Biochemist: The target is the CENP-V/GFA domain-containing protein from Amanita thiersii Skay4041: MPYEGTCLCKESKITIDGDAKPKFSTSCHCNDCRKCTGAPFSCVVGVPLNSIKVEGNVGTFEAKAASGNTVRRWFCKGCGSQLYLAATSEGADAYVHIGNIDAFANIPVRAEVFTKDRLHFVQPIPNAVQFELGA

The starting nanobody, numbered sequentially, is: EVQLVESGGGLVQPGGSLRLSCTASGMEEFLDRMGWYRQAPGNQRELAATINKNGRLNYADSVKGRFTISRDKNTVYLQMNSLKPEDTAVYYCHLVLRLHLDATVDYWGQGTQVTVSS

A model of the two together, with the target as the first chain:
């Protein structure tokens, strides 16, 4: 049974193959994630890139990450909702923003990355492993 | 957070075989690459074999044709055939987790001694 979600304006739909079965999510405190979401951090679930289908009014934006790799982000052109992102040179995994998929609402955060950049008012998530940098 | 259980190894005569295994637990949903590096006395730690979650293999030239790496989810196996005295080393299980894009972290096992002597 596939996982389905929509953007805020409902013009864009994201579908993830039911075989992905994500169990845990990751929060990322880096500057790029804060800018793209407009929030103190992003929360994403990793799934195989080939398990994702998007349809509707979807746009993309590419930027280089600090690693030098190009990261592509998919979003709704109508309302700006962020859908998912992937490094274009990596090939295997994508990271889906949990906010647009009700089935992912209660998936626990297992890891937090770039915690050196965590804003002062944000507390560490209990039971999540803390990584100051991505690696 | 991540625990590794290594097994296998030991003493074997030249031409013999051994099978190493390594099982990861704790954060197995993030596992990307697993394998072994080895370190002989007086040498630097060097690649022996790795396999990623998509099945991509990487072998050191010195072990190609003799070692076979395989993976069953969070357990990785190294079948070592036609062993030579030069294969004597401590073999360290190595795990790479991919948390988000290029944010990766790696873990090393305690090491398993492999001794090949007549």

Structural biologist: All structures and binding outcomes here are computed, not measured.

Biochemist: The binder's His100, in CDR3, packs against target Cys28, Val44 and Tyr95. How does His100Tyr affect the bound state?

Structural biologist: Its predicted stability is essentially unaltered. Tyrosine also reaches target Cys33, Leu85 and Val113, so there seems to be room for a larger ring but no reward. The starting design remains our template, the best so far.

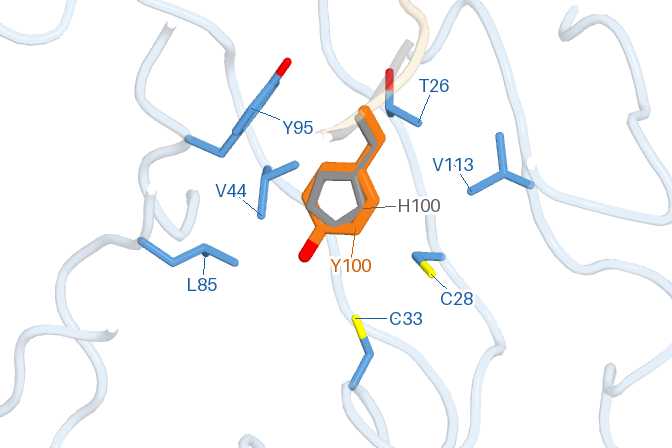
His100Tyr (old side chain gray, new orange) with target residues in blue, including Cys28, Val44 and Tyr95. Each close-up shows one of several predicted models, with close polar atoms joined by dashes; a bond that most other predictions lack is treated as absent in the text.

Biochemist: Binder Gly26 grazes target Arg110, Leu99 contacts Thr26, Val113 and Phe131, and Asp102 hydrogen-bonds to Ser67 and Asn69. Can a candidate with Gly26Ala, Leu99Lys and Asp102Leu out-bind the template?

Structural biologist: No, it is predicted to fall far short, with no reliable placement on the target. Putting charge on a hydrophobic patch and removing hydrogen bonds are both plausible causes.

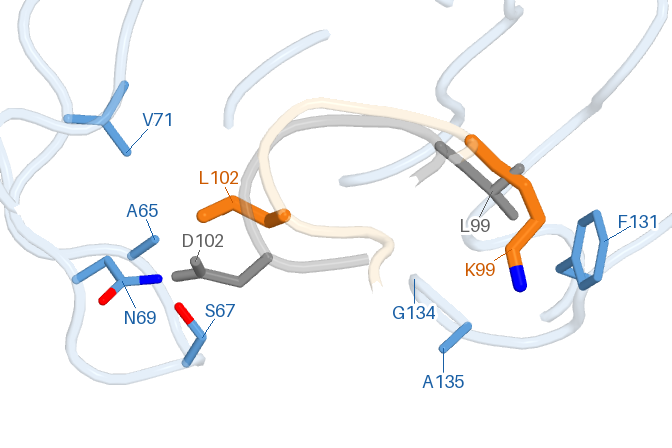
Leu99Lys and Asp102Leu with target Ser67, Asn69 and Phe131.

Biochemist: Binder Thr104 makes backbone hydrogen bonds with target Gly134 and Ala135, and Tyr107 brushes Phe131. Do Thr104Leu and Tyr107Ala, together with His100Tyr, enhance affinity?

Structural biologist: No, predicted affinity is comparable. Tyr100 again packs broadly, Leu104 only skims target Phe131, and Ala107 makes no lasting contact. The lost backbone bonds seem dispensable in this combination.

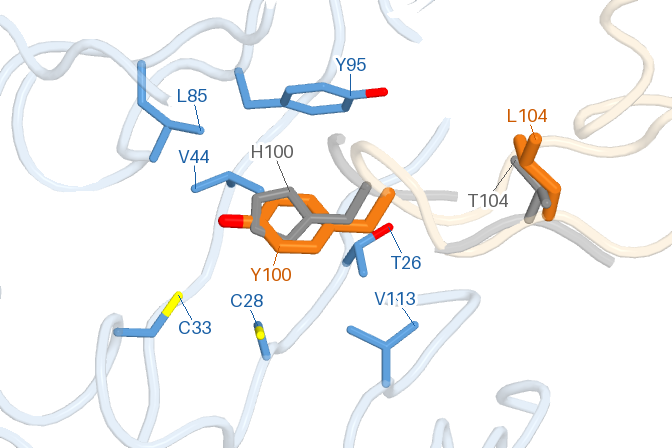
His100Tyr and Thr104Leu with target Cys28, Val44 and Tyr95.

Biochemist: Met27, in CDR1, lies against target Arg110, Val129 and Phe131. Does Met27Tyr damage the interface?

Structural biologist: No, predicted binding holds. The ring loses target Arg110 but keeps Val129 and Phe131, which apparently accept either bulky side chain.

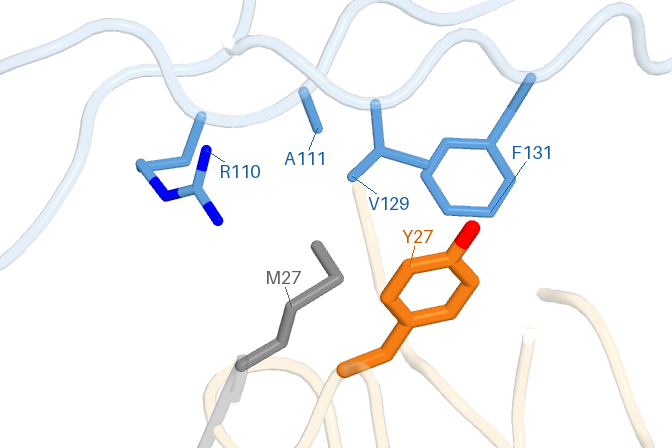
Met27Tyr with target Arg110, Val129 and Phe131.

Biochemist: Binder Ala103 touches target Val113 and Gly134. With Ala103Ile, plus Leu99Ile and His100Tyr at the sites we've met, does binding drop?

Structural biologist: No, it holds steady in the model. Ile99 keeps leucine's contacts, Tyr100 adds target Thr26, and Ile103 shifts to Phe114. These look like equivalent ways to pack, and the template stays.

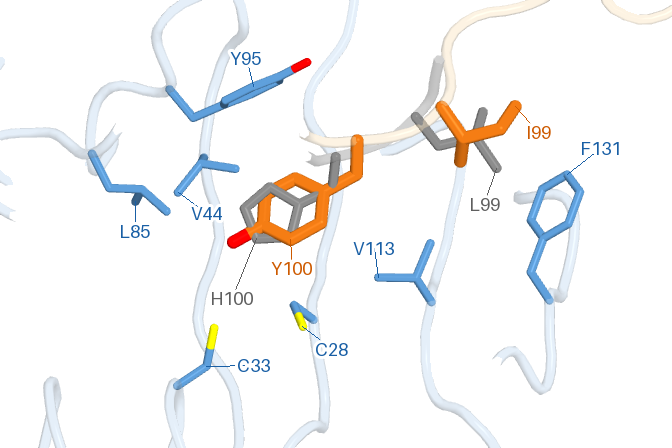
His100Tyr and Leu99Ile with target Cys28, Tyr95, Val113 and Phe131.

Biochemist: Phe30, in CDR1, rests on target Arg110. What does Phe30Tyr do to the bound state?

Structural biologist: It is predicted to stabilise it. The ring stays on target Arg110 and adds Ala111, while the residue gains a hydrogen bond to Thr26, probably because the hydroxyl finds a polar partner. This becomes the template.

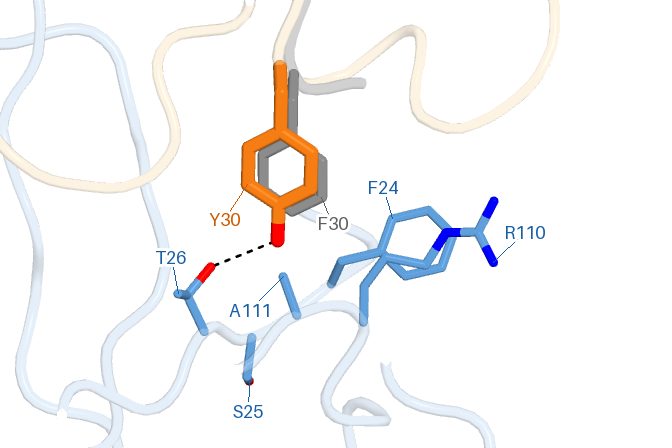
Phe30Tyr with target Thr26, Arg110 and Ala111.

Biochemist: In this template, binder Glu29 packs against target Phe24 and forms a salt bridge with Arg110. Can Glu29Val bind more tightly?

Structural biologist: No, predicted binding is far weaker. Valine touches target Lys23 and Phe24, but the salt bridge goes, as does binder Tyr30's bond to Thr26. A short, nonpolar side chain may fail to hold CDR1 in place.

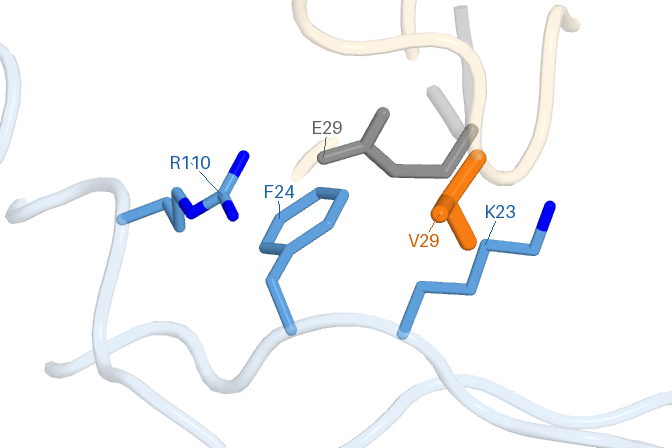
Glu29Val with target Lys23, Phe24 and Arg110.

Biochemist: Binder Arg98 pairs with target Glu90, and Leu101 sits against Val71, Leu85, Ala86, Ala87 and Tyr95. Do Arg98Lys and Leu101Val, alongside Glu29Tyr, enhance affinity?

Structural biologist: Yes, predicted affinity is enhanced. Tyr29 packs against target Lys23 and Phe24 and hydrogen-bonds to Lys23's backbone, perhaps compensating for glutamate's salt bridge. Lys98 gives up Glu90 and just grazes Asp93 and Tyr95. Val101 keeps the hydrophobic cluster but loses a backbone bond to Tyr95. No mutation can be credited alone, and all three enter the template.

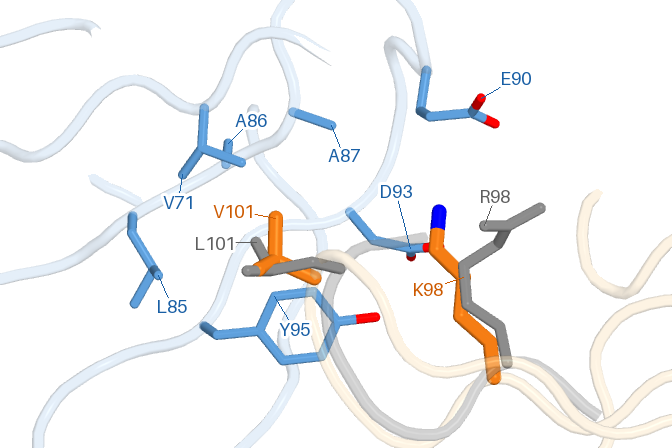
Leu101Val and Arg98Lys with target Val71, Leu85, Glu90 and Tyr95.

Biochemist: Lys53, in CDR2, forms a salt bridge with target Asp93. Does Lys53Tyr harm the interface?

Structural biologist: Yes, predicted binding suffers badly. Tyrosine hardly reaches target Ala20 and Pro48, and binder Tyr29 leaves Lys23 and Phe24. The charge pair probably anchors the pose.

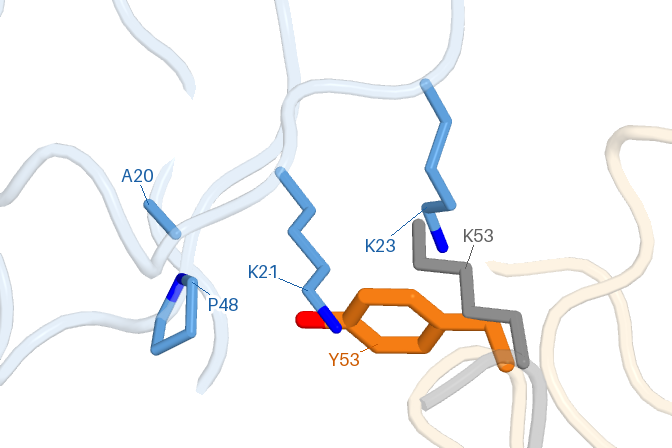
Lys53Tyr, the old binder overlaid on the new pose, with target Ala20 and Pro48.

Biochemist: Binder Tyr29 holds target Lys23 and Phe24, Leu99 retains its original partners, and Asn54 has no stable contact. Does binding drop with Tyr29Asp, Asn54Ser and Leu99Ile?

Structural biologist: Yes, it drops in the prediction. Asp29 hydrogen-bonds to the backbone of target Lys23 and Phe24, Ser54 brushes Ala92, and Ile99 matches leucine's contacts. Losing the ring may matter, but the contacts don't clearly explain this.

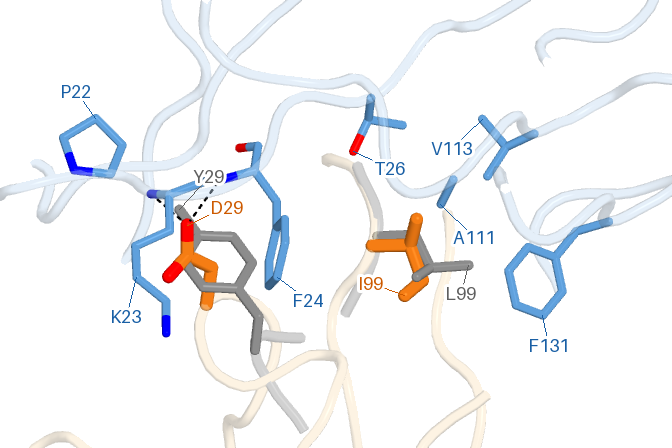
Leu99Ile and Tyr29Asp with target Lys23, Phe24, Val113 and Phe131.

Biochemist: Binder Tyr30 now bonds to target Ser25 and Thr26 and packs against Arg110 and Ala111. Leu99 covers Val113 and Phe131, and Asp102 bonds to Ser67 and Asn69. How do Tyr30Glu, Leu99Thr and Asp102Val affect the bound state?

Structural biologist: It is predicted to be greatly destabilised, and no trustworthy pose emerges. An aromatic ring, hydrophobic bulk and a polar anchor vanish together, so any could be responsible.

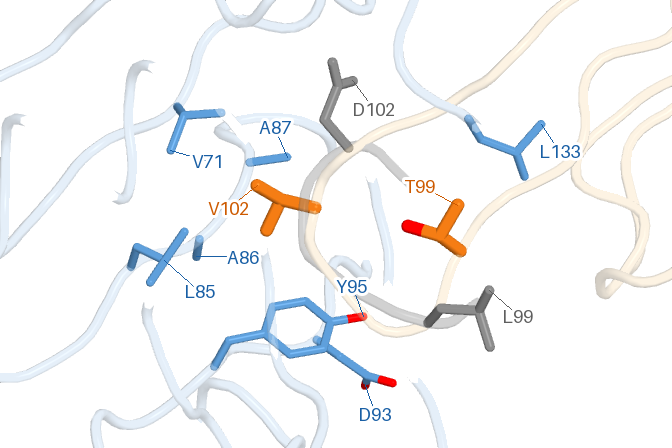
Asp102Val and Leu99Thr with target Val71, Leu85 and Tyr95.

Biochemist: Can Tyr30Gln alone, at that same site beside target Thr26 and Arg110, out-bind the template?

Structural biologist: No, it is expected to fall far short. Glutamine makes no persistent contact, and binder Met27 loses target Val129 and Phe131. Hydrogen-bonding ability without the ring seems insufficient.

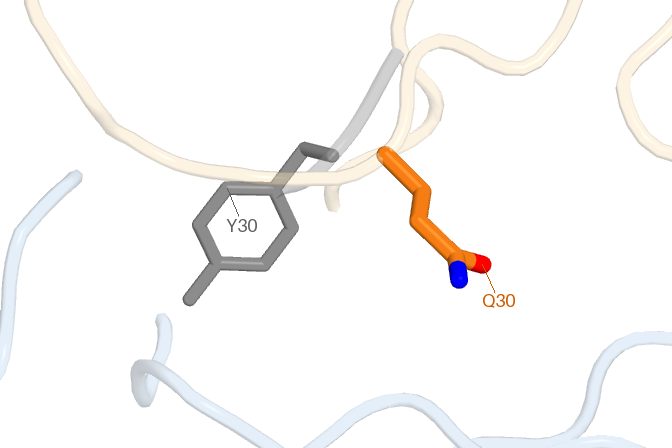
Tyr30Gln, with the old binder overlaid on the new pose.

Biochemist: Binder Lys98 only skims target Asp93 and Tyr95. Does Lys98Glu enhance affinity?

Structural biologist: No, predicted affinity is diminished. Glutamate gains hydrogen bonds to target Lys23 and Tyr95 but lies near the like-charged Asp93, while binder Met27 loses Val129 and Phe131. Repulsion probably contributes.

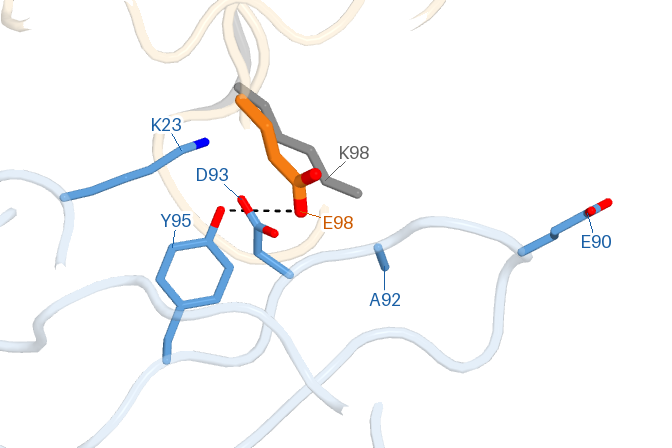
Lys98Glu with target Lys23, Asp93 and Tyr95.

Biochemist: Leu97, in CDR3, lightly touches target Phe131. Does Leu97Lys damage the interface?

Structural biologist: Yes, predicted binding suffers severely. Lysine lies against target Phe24 instead, and binder Met27 loses Arg110, Val129 and Phe131. Leucine may support the loops' arrangement despite its slight contact.

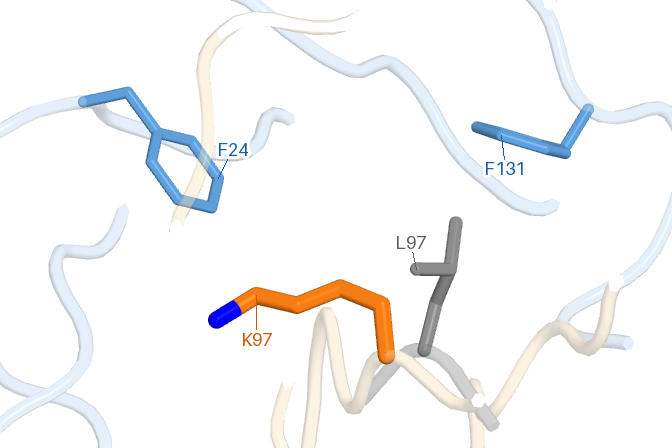
Leu97Lys with target Phe24 and Phe131.

Biochemist: Binder Tyr29 engages target Lys23 and Phe24, Ala103 touches Val113, and Tyr107 grazes Phe131. Does binding drop with Tyr29Trp, Ala103Ser and Tyr107Gln?

Structural biologist: Yes, predicted binding drops steeply. Trp29 packs against target Phe24 and Arg110 but loses the Lys23 bond, Ser103 bonds to Gly134's backbone, and Gln107 has no lasting partner. Tryptophan may fit poorly, though its effect isn't isolated.

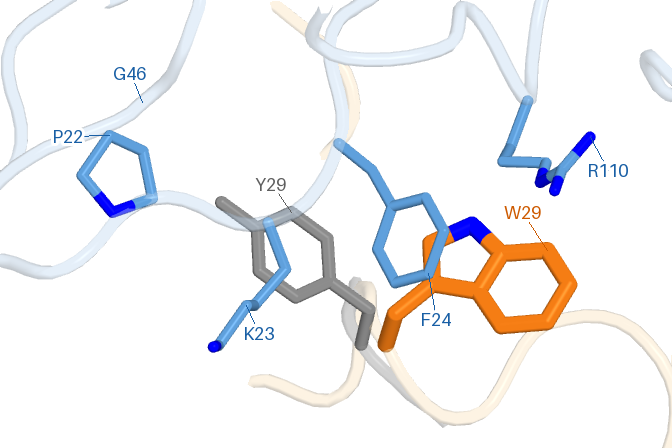
Tyr29Trp with target Lys23, Phe24 and Arg110.

Biochemist: Which design is best overall?

Structural biologist: The template carrying Glu29Tyr, Phe30Tyr, Arg98Lys and Leu101Val. It is predicted to bind far better than the start, with moderate confidence in the interface. Its sequence is: EVQLVESGGGLVQPGGSLRLSCTASGMEYYLDRMGWYRQAPGNQRELAATINKNGRLNYADSVKGRFTISRDKNTVYLQMNSLKPEDTAVYYCHLVLKLHVDATVDYWGQGTQVTVSS

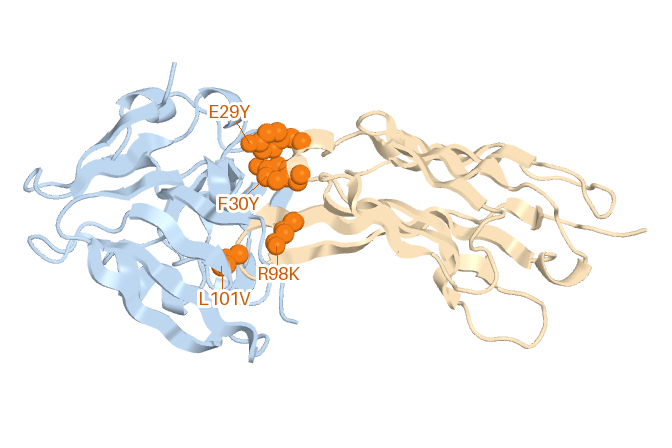
The final complex, target pale blue and binder pale orange, with side chains that differ from the start as orange spheres.

Biochemist: What does this target want from a binder?

Structural biologist: In CDR1, the predictions favor tyrosine at 30, combining a ring against target Arg110 with a hydrogen bond to Thr26. Position 29 does well with tyrosine against Lys23 and Phe24, or glutamate paired with Arg110, and 27 takes methionine or tyrosine against Val129 and Phe131. CDR2 needs Lys53 opposite target Asp93.

In CDR3, they favor leucine at 97, a positive charge at 98, aliphatic side chains at 99 and 101 for the target's Val113–Phe131 and Val71–Leu85 patches, and histidine or tyrosine at 100. Asp102 suits target Ser67 and Asn69, though it was never changed alone.

They argue against valine at 29, losing the ring at 30 or the charge at 53, lysine at 97 and glutamate at 98. Extra contacts alone do not guarantee better predicted binding.